Target, a predicted DNA-binding protein from Deinococcus (possibly one domain of it): MMTELPKLGTPARHALSELGITCLEDLTRFSRAQIGNLHGVGPRTMSLLQAALSARGLSFQTAEAQVNAAKAKKAERNKP

Starting binder, a nanobody (VHH): QVQLVESGGGLVQAGGSLRLSCAASGFSVSDNYMGWYRQAPGKQRELVAAIFSDGSTNYADFVKGRFTISRGNAKNTVYLQMNSLSVEDTAVYYCATLLPDPETGEYVLYWGQGTQVTVSS

Backbone model:
């Protein structure tokens, strides 16, 4: 089920759509650092996104989520 | 060190098919966002298809049903299967990934050089 993104300014909507993010659930595939460091996504946008995620019991991708996905294949090399 | 090399473009008749490849080095395609984009002359670059680290995909409305993005993890390569091509699909196609800039820590898109797709009627 898709949850609509909160109302965002045009630069933020463009940055998210460039990554194929069209709904709130798509954000859970990226870390907070990935989204928060995009051009066009500032602190106010991040506050709105974090509030929207929390309201639905969702979160940005965490280190544990990344480890669980990697276990479906095999250990991955940490880098850079 | 991060490198993306697209291939598989060329001239194809309308209604035909092409398979694009994006060979990656310096990172793992299985762990990262990968996107195919296109840019026609005089137009803005636009997302065509995305595959997320968890294997799920999104497609732009204009390509739904005709194109398929996929990964060959053993070859560290991402593909775009393009069917039912039309003249409107003529563009340079780019692949991209989202990675941190090692100097600033900012997440940026890294782009390949692109491969030309030309659809003739």
């Amino acid at each position: 089920m898709m949850t609509e993104l909160p109302k965002l300014g045009t630069p933020a909507r463009h940055a998210l759509s460039e990554l194929g993010i069209t709904c709130l659930e798509d954000l859970t595939r990226f870390s907070r650092a990935q989204i928060g460091n995009l051009h066009g996504v500032g602190p106010r946008t991040m506050s709105l996104l974090q509030a929207a995620l929390s309201a639905r019991g969702l979160s940005f991708q965490t280190a544990e989520a990344q480890v669980n996905a990697a276990k479906a294949k095999k250990a991955e090399r940490n880098k850079p | 060190q991060v490198q993306l090399v697209e291939s598989g473009g060329g001239l194809v008749q309308a209604g035909g098919s092409l398979r694009l490849s994006c060979a990656a080095s310096g990172f793992s395609v299985s762990d990262n966002y990968m996107g195919w984009y296109r840019q026609a002359p005089g137009k803005q670059r636009e997302l065509v298809a995305a595959i997320f680290s968890d294997g799920s995909t999104n497609y732009a409305d204009f390509v739904k049903g005709r194109f398929t993005i996929s990964r060959g993890n053993a070859k560290n390569t991402v593909y775009l299967q393009m069917n039912s091509l039309s003249v409107e699909d003529t563009a340079v196609y780019y692949c991209a990934t989202l990675l941190p800039d090692p100097e600033t820590g900012e997440y940026v898109l890294y782009w390949g050089q692109g491969t030309q797709v030309t659809v003739s009627s």

The site is a largely helical surface where the target's hydrophobic Leu19 and Phe30 lie among the charged Glu18, Asp26 and Arg29. The starting nanobody meets it with all three CDR loops and framework residue Tyr37, and CDR1 also reaches target Lys73. Residues are numbered sequentially along each chain, not by an antibody scheme. All structures and binding outcomes here are computed, not measured.

## Candidate 1

When you put D31N+Y33A+A50R into the binder, predicted affinity falls sharply, and no reliable pose emerges. In the starting CDR1, Tyr33 rests on target Leu19 and Phe30 and hydrogen-bonds to the target's Glu18 backbone, while Asp31 forms a salt bridge with target Lys73. The mutations remove that ring and that charge, and put a bulky CDR2 arginine near target Leu19. Any of these could hurt.

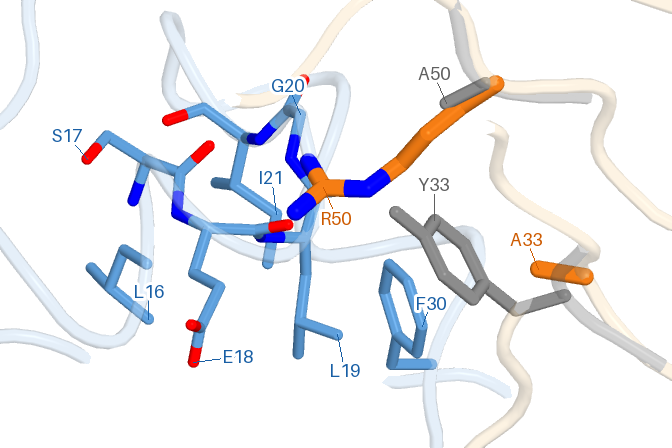
Y33A and A50R laid onto the earlier pose near target Glu18, Leu19 and Phe30, with old side chains gray, new ones orange and target residues blue. Dashes in these pictures mark polar contacts in a single prediction; the discussion ignores those that don't recur across predictions.

## Candidate 2

Predicted binding strength for Y33E+N58R+E106D is far lower than for the starting design, and the binder's placement becomes uncertain. Glutamate at 33 would face hydrophobic side chains, and arginine may not reproduce the hydrogen bonds from CDR2's Asn58 to the target's Asp26 and Gly20 backbone. CDR3's Glu106 only grazes target Asn37, making it a less likely cause.

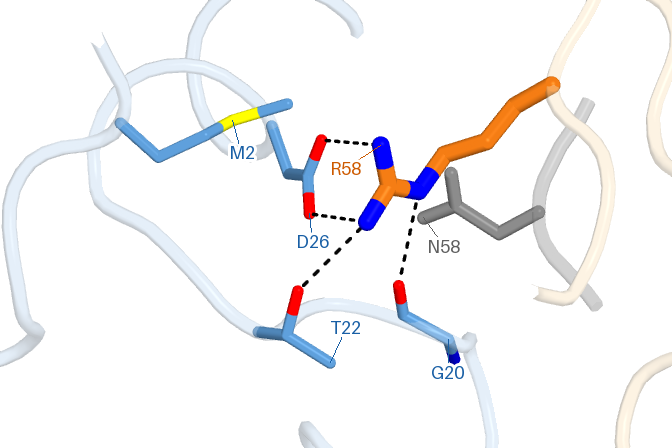
N58R beside target Gly20, Thr22 and Asp26.

## Candidate 3

For Y33H+E103R+E106Q, the predicted change in binding is negligible, so the starting design stays. His33 still lies against target Leu19 and Phe30, with its hydrogen bond now going to the Leu19 backbone. In CDR3, Gln106 meets target His39, while position 103 has no steady contact before or after. Another flat ring appears able to stand in for tyrosine.

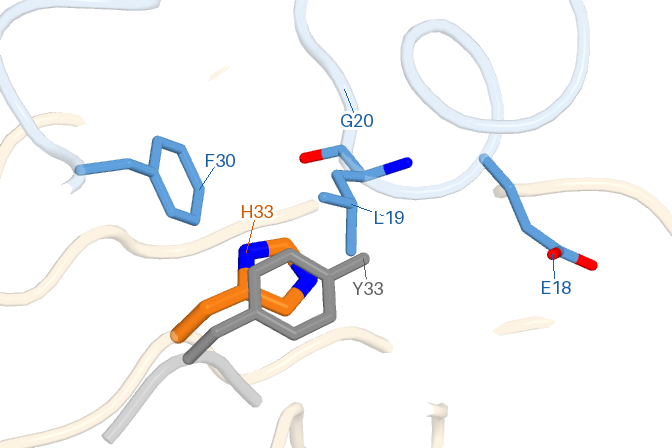
Y33H beside target Glu18, Leu19 and Phe30.

## Candidate 4

N32H+S53A+E106K leaves the nanobody about as good a predicted binder, and is not kept. Position 32 in CDR1 stays disengaged, the Ala53 backbone in CDR2 hydrogen-bonds to target Lys73, and Lys106 rests on target Asn37. Losses elsewhere may offset these gains: binder Tyr37 and Tyr107 stop packing against target Glu18 and Ala33 respectively, and binder Asn58 loses its bond to target Asp26.

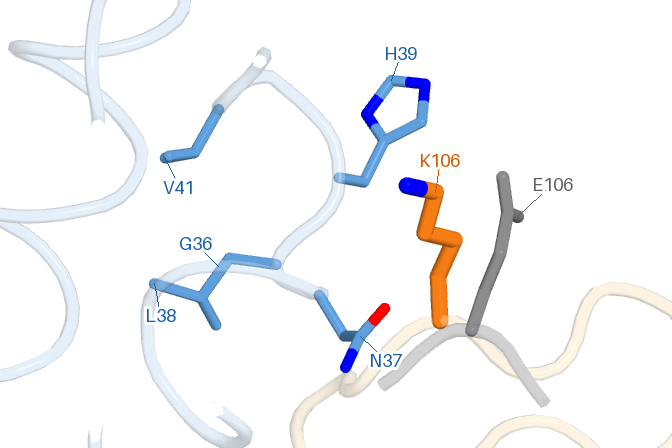
E106K beside target Asn37, Leu38 and His39.

## Candidate 5

With S30D+Y33P+F52I in the binder, modelled affinity drops steeply, and no dependable pose is found. CDR2's Phe52 normally covers target Arg29 and Phe30, so this candidate removes two rings from the target's Phe30 at once. Proline may also distort CDR1, where Ser30 contacts target Lys73 in the starting design. The effects cannot be separated.

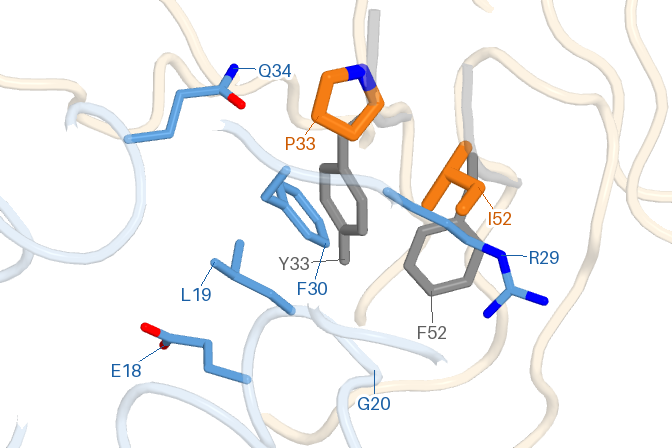
F52I and Y33P laid onto the earlier pose near target Leu19, Arg29 and Phe30.

## Candidate 6

Computed binding for the S56D variant is far weaker than for the best design so far. Ser56 in CDR2 hydrogen-bonds to target Arg29, so aspartate might look like a natural partner, yet the variant has no settled pose. Binder Asp54 already pairs with that arginine, and a second carboxylate so close may unsettle the loop.

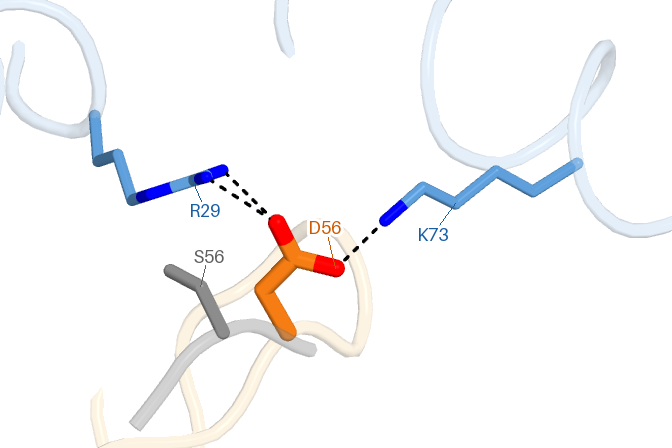
S56D with target Arg29 and Lys73.

## Candidate 7

The predicted effect of Y33L is a decrease in binding, with no trustworthy pose. Leucine keeps position 33 hydrophobic but replaces the flat ring lying on target Leu19 and Phe30 with a branched chain. As a lone mutation, it suggests that hydrophobicity is not enough here.

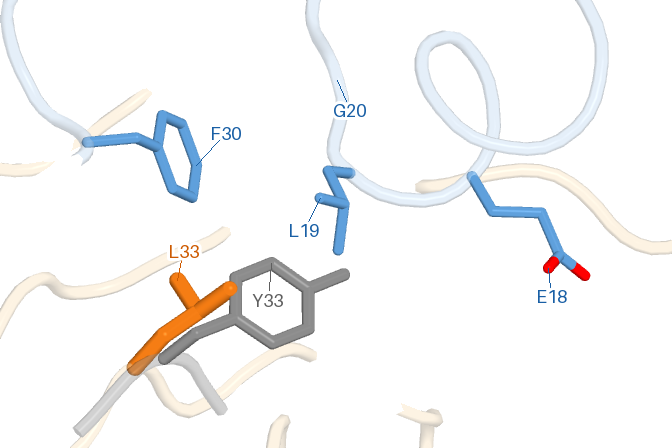
Y33L beside target Glu18, Leu19 and Phe30.

## Candidate 8

Y33K+N58T+L109Y makes the nanobody a much weaker predicted binder, which cannot be placed with confidence. Lysine brings charge to the hydrophobic patch, and threonine may be too short for binder Asn58's hydrogen bonds. Tyrosine also adds bulk where CDR3's Leu109 fits against target Glu18 and Leu19. All three could contribute.

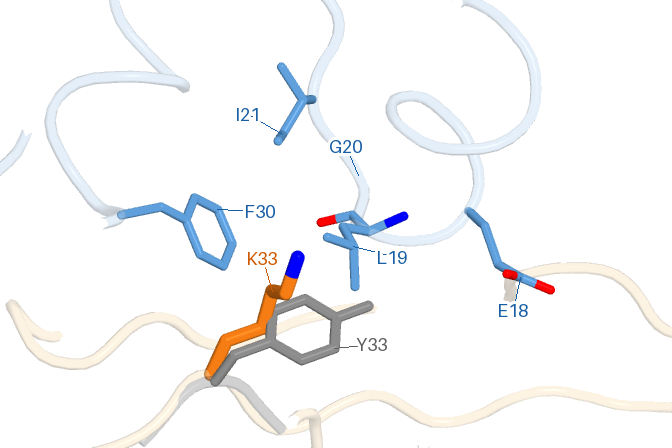
Y33K laid onto the earlier pose near target Glu18, Leu19 and Phe30.

## Candidate 9

When you put Y33F into the binder, predicted affinity rises, and this becomes the best design so far. Phe33 keeps the packing against target Leu19 and Phe30 but gives up the hydrogen bond to the target's Glu18 backbone. The ring seems to be what matters, and the hydroxyl may cost more to withdraw from water than its bond repays.

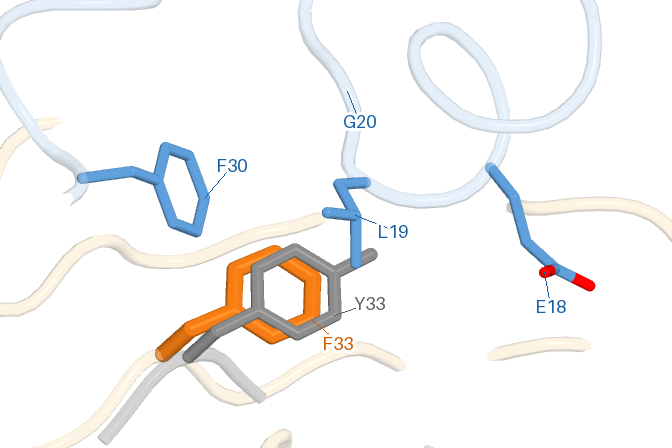
Y33F beside target Glu18, Leu19 and Phe30.

## Candidate 10

Modelled binding strength for S30D+F33M+N58T is far below that of the best design so far. Binder Ser30 has no steady contact by now, and Asp30 gains a salt bridge with target Arg77. Met33 still covers target Leu19 and Phe30. Thr58, however, loses the hydrogen bonds to target Gly20 and Asp26 and only brushes Arg29. That loss, the missing ring or both probably outweigh the new bridge.

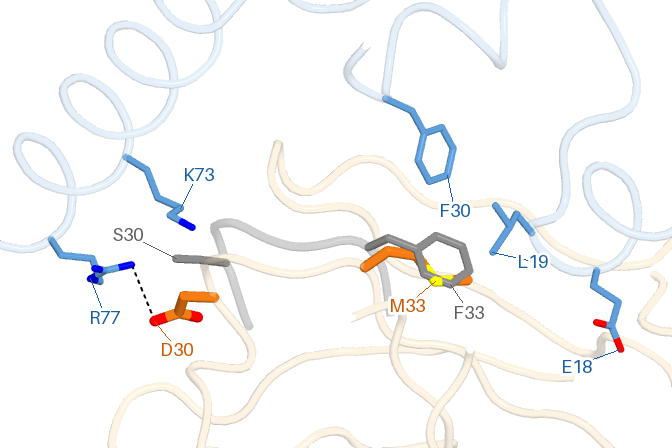
F33M and S30D with target Leu19, Phe30, Lys73 and Arg77.

## Candidate 11

For S28T+F33P+D54N, the computed change in binding is a large decrease, and the pose is unresolved. Proline removes the ring at 33, and neutral asparagine cannot keep binder Asp54's salt bridge with target Arg29. Ser28 in CDR1 has no lasting contact, so the other two mutations are likelier causes.

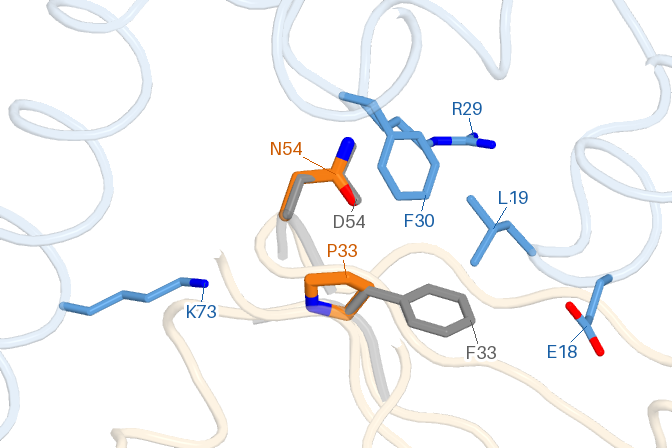
F33P and D54N laid onto the earlier pose near target Leu19, Arg29 and Phe30.

## Candidate 12

F52T leaves the nanobody a weaker binder in the prediction. Thr52 touches the same target residues as Phe52, namely Arg29 and Phe30. A small polar side chain presumably covers less of them than a broad ring does.

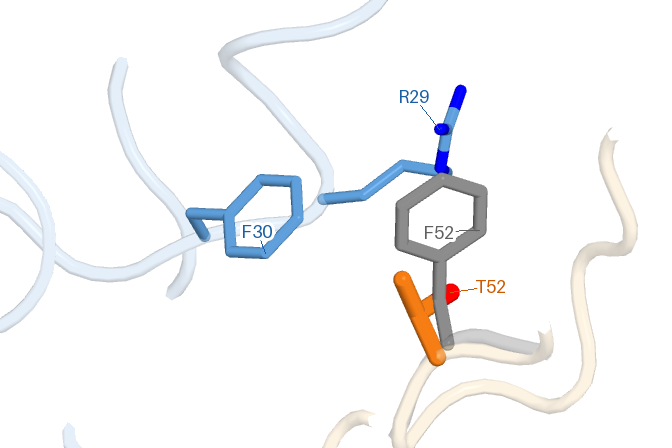
F52T beside target Arg29 and Phe30, with the old binder laid onto the new pose.

## Candidate 13

Putting S56G+E103R+E106R into the binder raises expected affinity, and all three are carried forward. Gly56 gives up the hydrogen bond to target Arg29, and Arg103 has no steady partner. Arg106 skims target Asn37 and His39, as the glutamate does, and also Leu38. These contacts do not explain the gain. A more positive CDR3 or a more flexible CDR2 might, but neither is isolated.

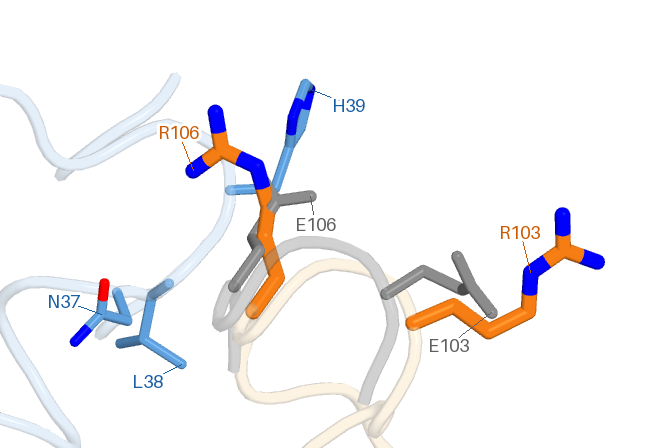
E106R and E103R with target Asn37, Leu38 and His39.

## Candidate 14

Predicted binding for F33L+G105E+L109H is much weaker than for the best design so far, with no clear pose. Leucine at 33 is already unfavorable alone in candidate 7. In CDR3, glutamate adds bulk and charge near target Asn37, and histidine replaces a leucine resting on target Glu18. Either may deepen the loss.

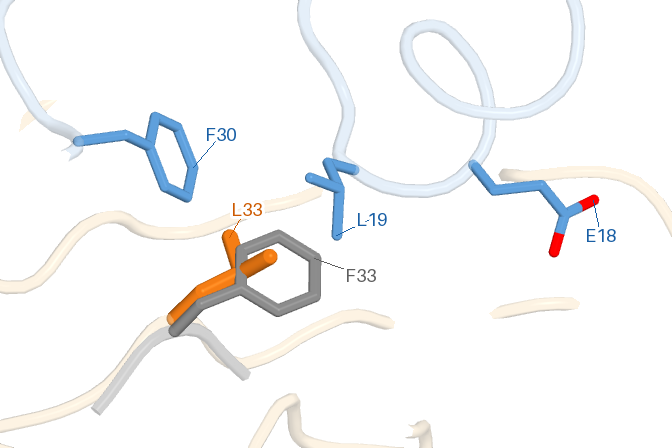
F33L beside target Glu18, Leu19 and Phe30.

## Candidate 15

The modelled effect of S28T+L99G+G105S is an increase in binding, making it the best design so far. Neither position 28 in CDR1 nor 99 in CDR3 steadily touches the target, before or after, and Ser105 grazes target Asn37 just as glycine does. Binder Leu98 even loses contact with target Leu38. The contacts leave the improvement unexplained, though a change in CDR3 shape is possible.

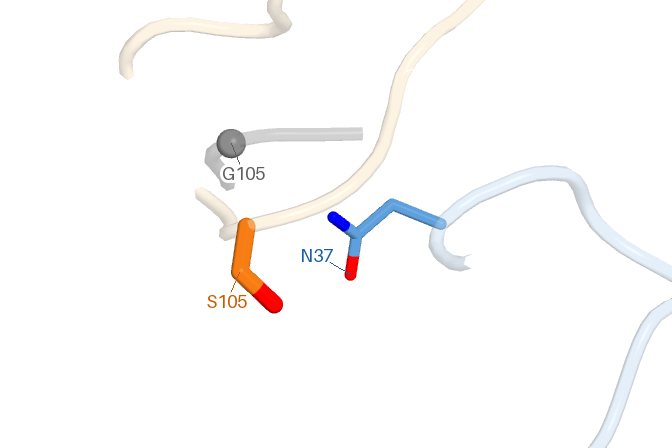
G105S beside target Asn37.

## Candidate 16

D31N+S105G+R106K leaves the nanobody a far weaker predicted binder. At this stage position 31 has no steady contact as either residue, position 105 still brushes target Asn37, and Lys106 packs against that asparagine where arginine touches it lightly. Such small differences do not account for so large a drop.

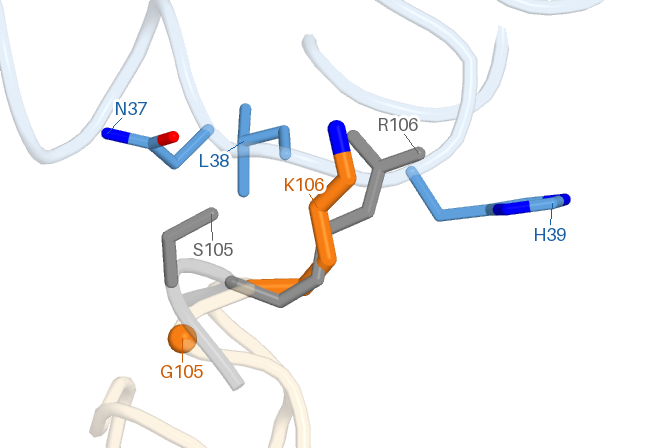
R106K and S105G beside target Asn37, Leu38 and His39.

## Candidate 17

When you put G56Y into the binder, predicted affinity holds about level, so glycine stays. Tyr56 lies against target Arg29, which glycine hardly reaches, but the added contact brings no clear benefit. Since a large ring fits, aspartate's poor showing here more likely reflects charge than size.

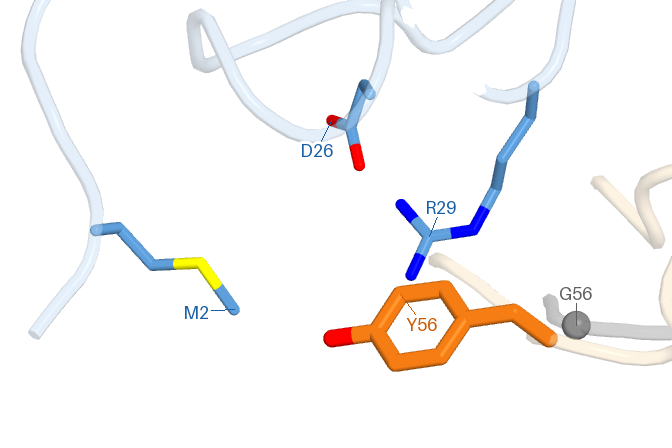
G56Y beside target Met2, Asp26 and Arg29.

## The resulting design

The best design overall is candidate 15, which carries S28T+Y33F+S56G+L99G+E103R+G105S+E106R. It is predicted to bind far better than the start, with a confidently modelled interface.

Its sequence: QVQLVESGGGLVQAGGSLRLSCAASGFTVSDNFMGWYRQAPGKQRELVAAIFSDGGTNYADFVKGRFTISRGNAKNTVYLQMNSLSVEDTAVYYCATLGPDPRTSRYVLYWGQGTQVTVSS

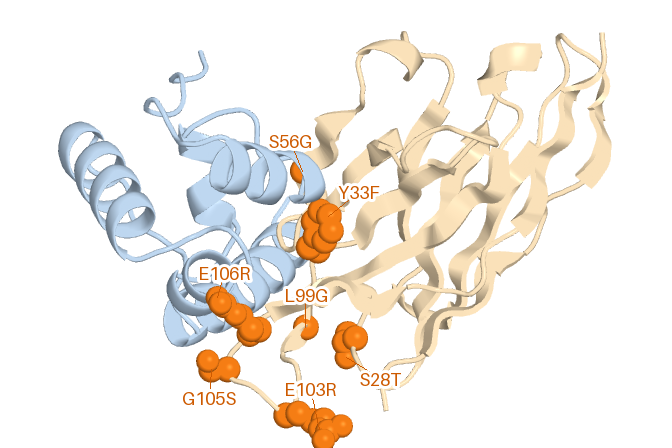
The whole final complex, with the target pale blue, the binder pale orange and side chains that differ from the start as orange spheres.

## What this target wants

The predictions favor aromatic cover for the target's Leu19 and Phe30. At binder position 33, phenylalanine does best, tyrosine and apparently histidine serve, and every candidate without an aromatic ring there fares worse. At 52, phenylalanine beats threonine against target Arg29 and Phe30. Binder Leu98 and Leu109 complete the hydrophobic contact.

Around this patch, the favored design keeps specific polar partners: binder Asp54 with target Arg29, binder Asn58 with target Gly20 and Asp26, and binder Ser53 with the target's Gln61 and Arg29 backbone. Binder Tyr37 holds target Glu18, and binder Tyr107 lies along target Ala33, Gln34 and Asn37, though neither tyrosine is tested by mutation.

The predictions also favor Gly99, Arg103, Ser105 and Arg106 in CDR3, but only as parts of combined changes. Binder position 56 accepts neutral residues from glycine to tyrosine. The clearest things to avoid are aspartate at 56 and loss of the ring at 33 or 52. Replacing Asp54, Asn58 or Leu109 also looks risky, although those mutations always coincide with loss of the ring at 33.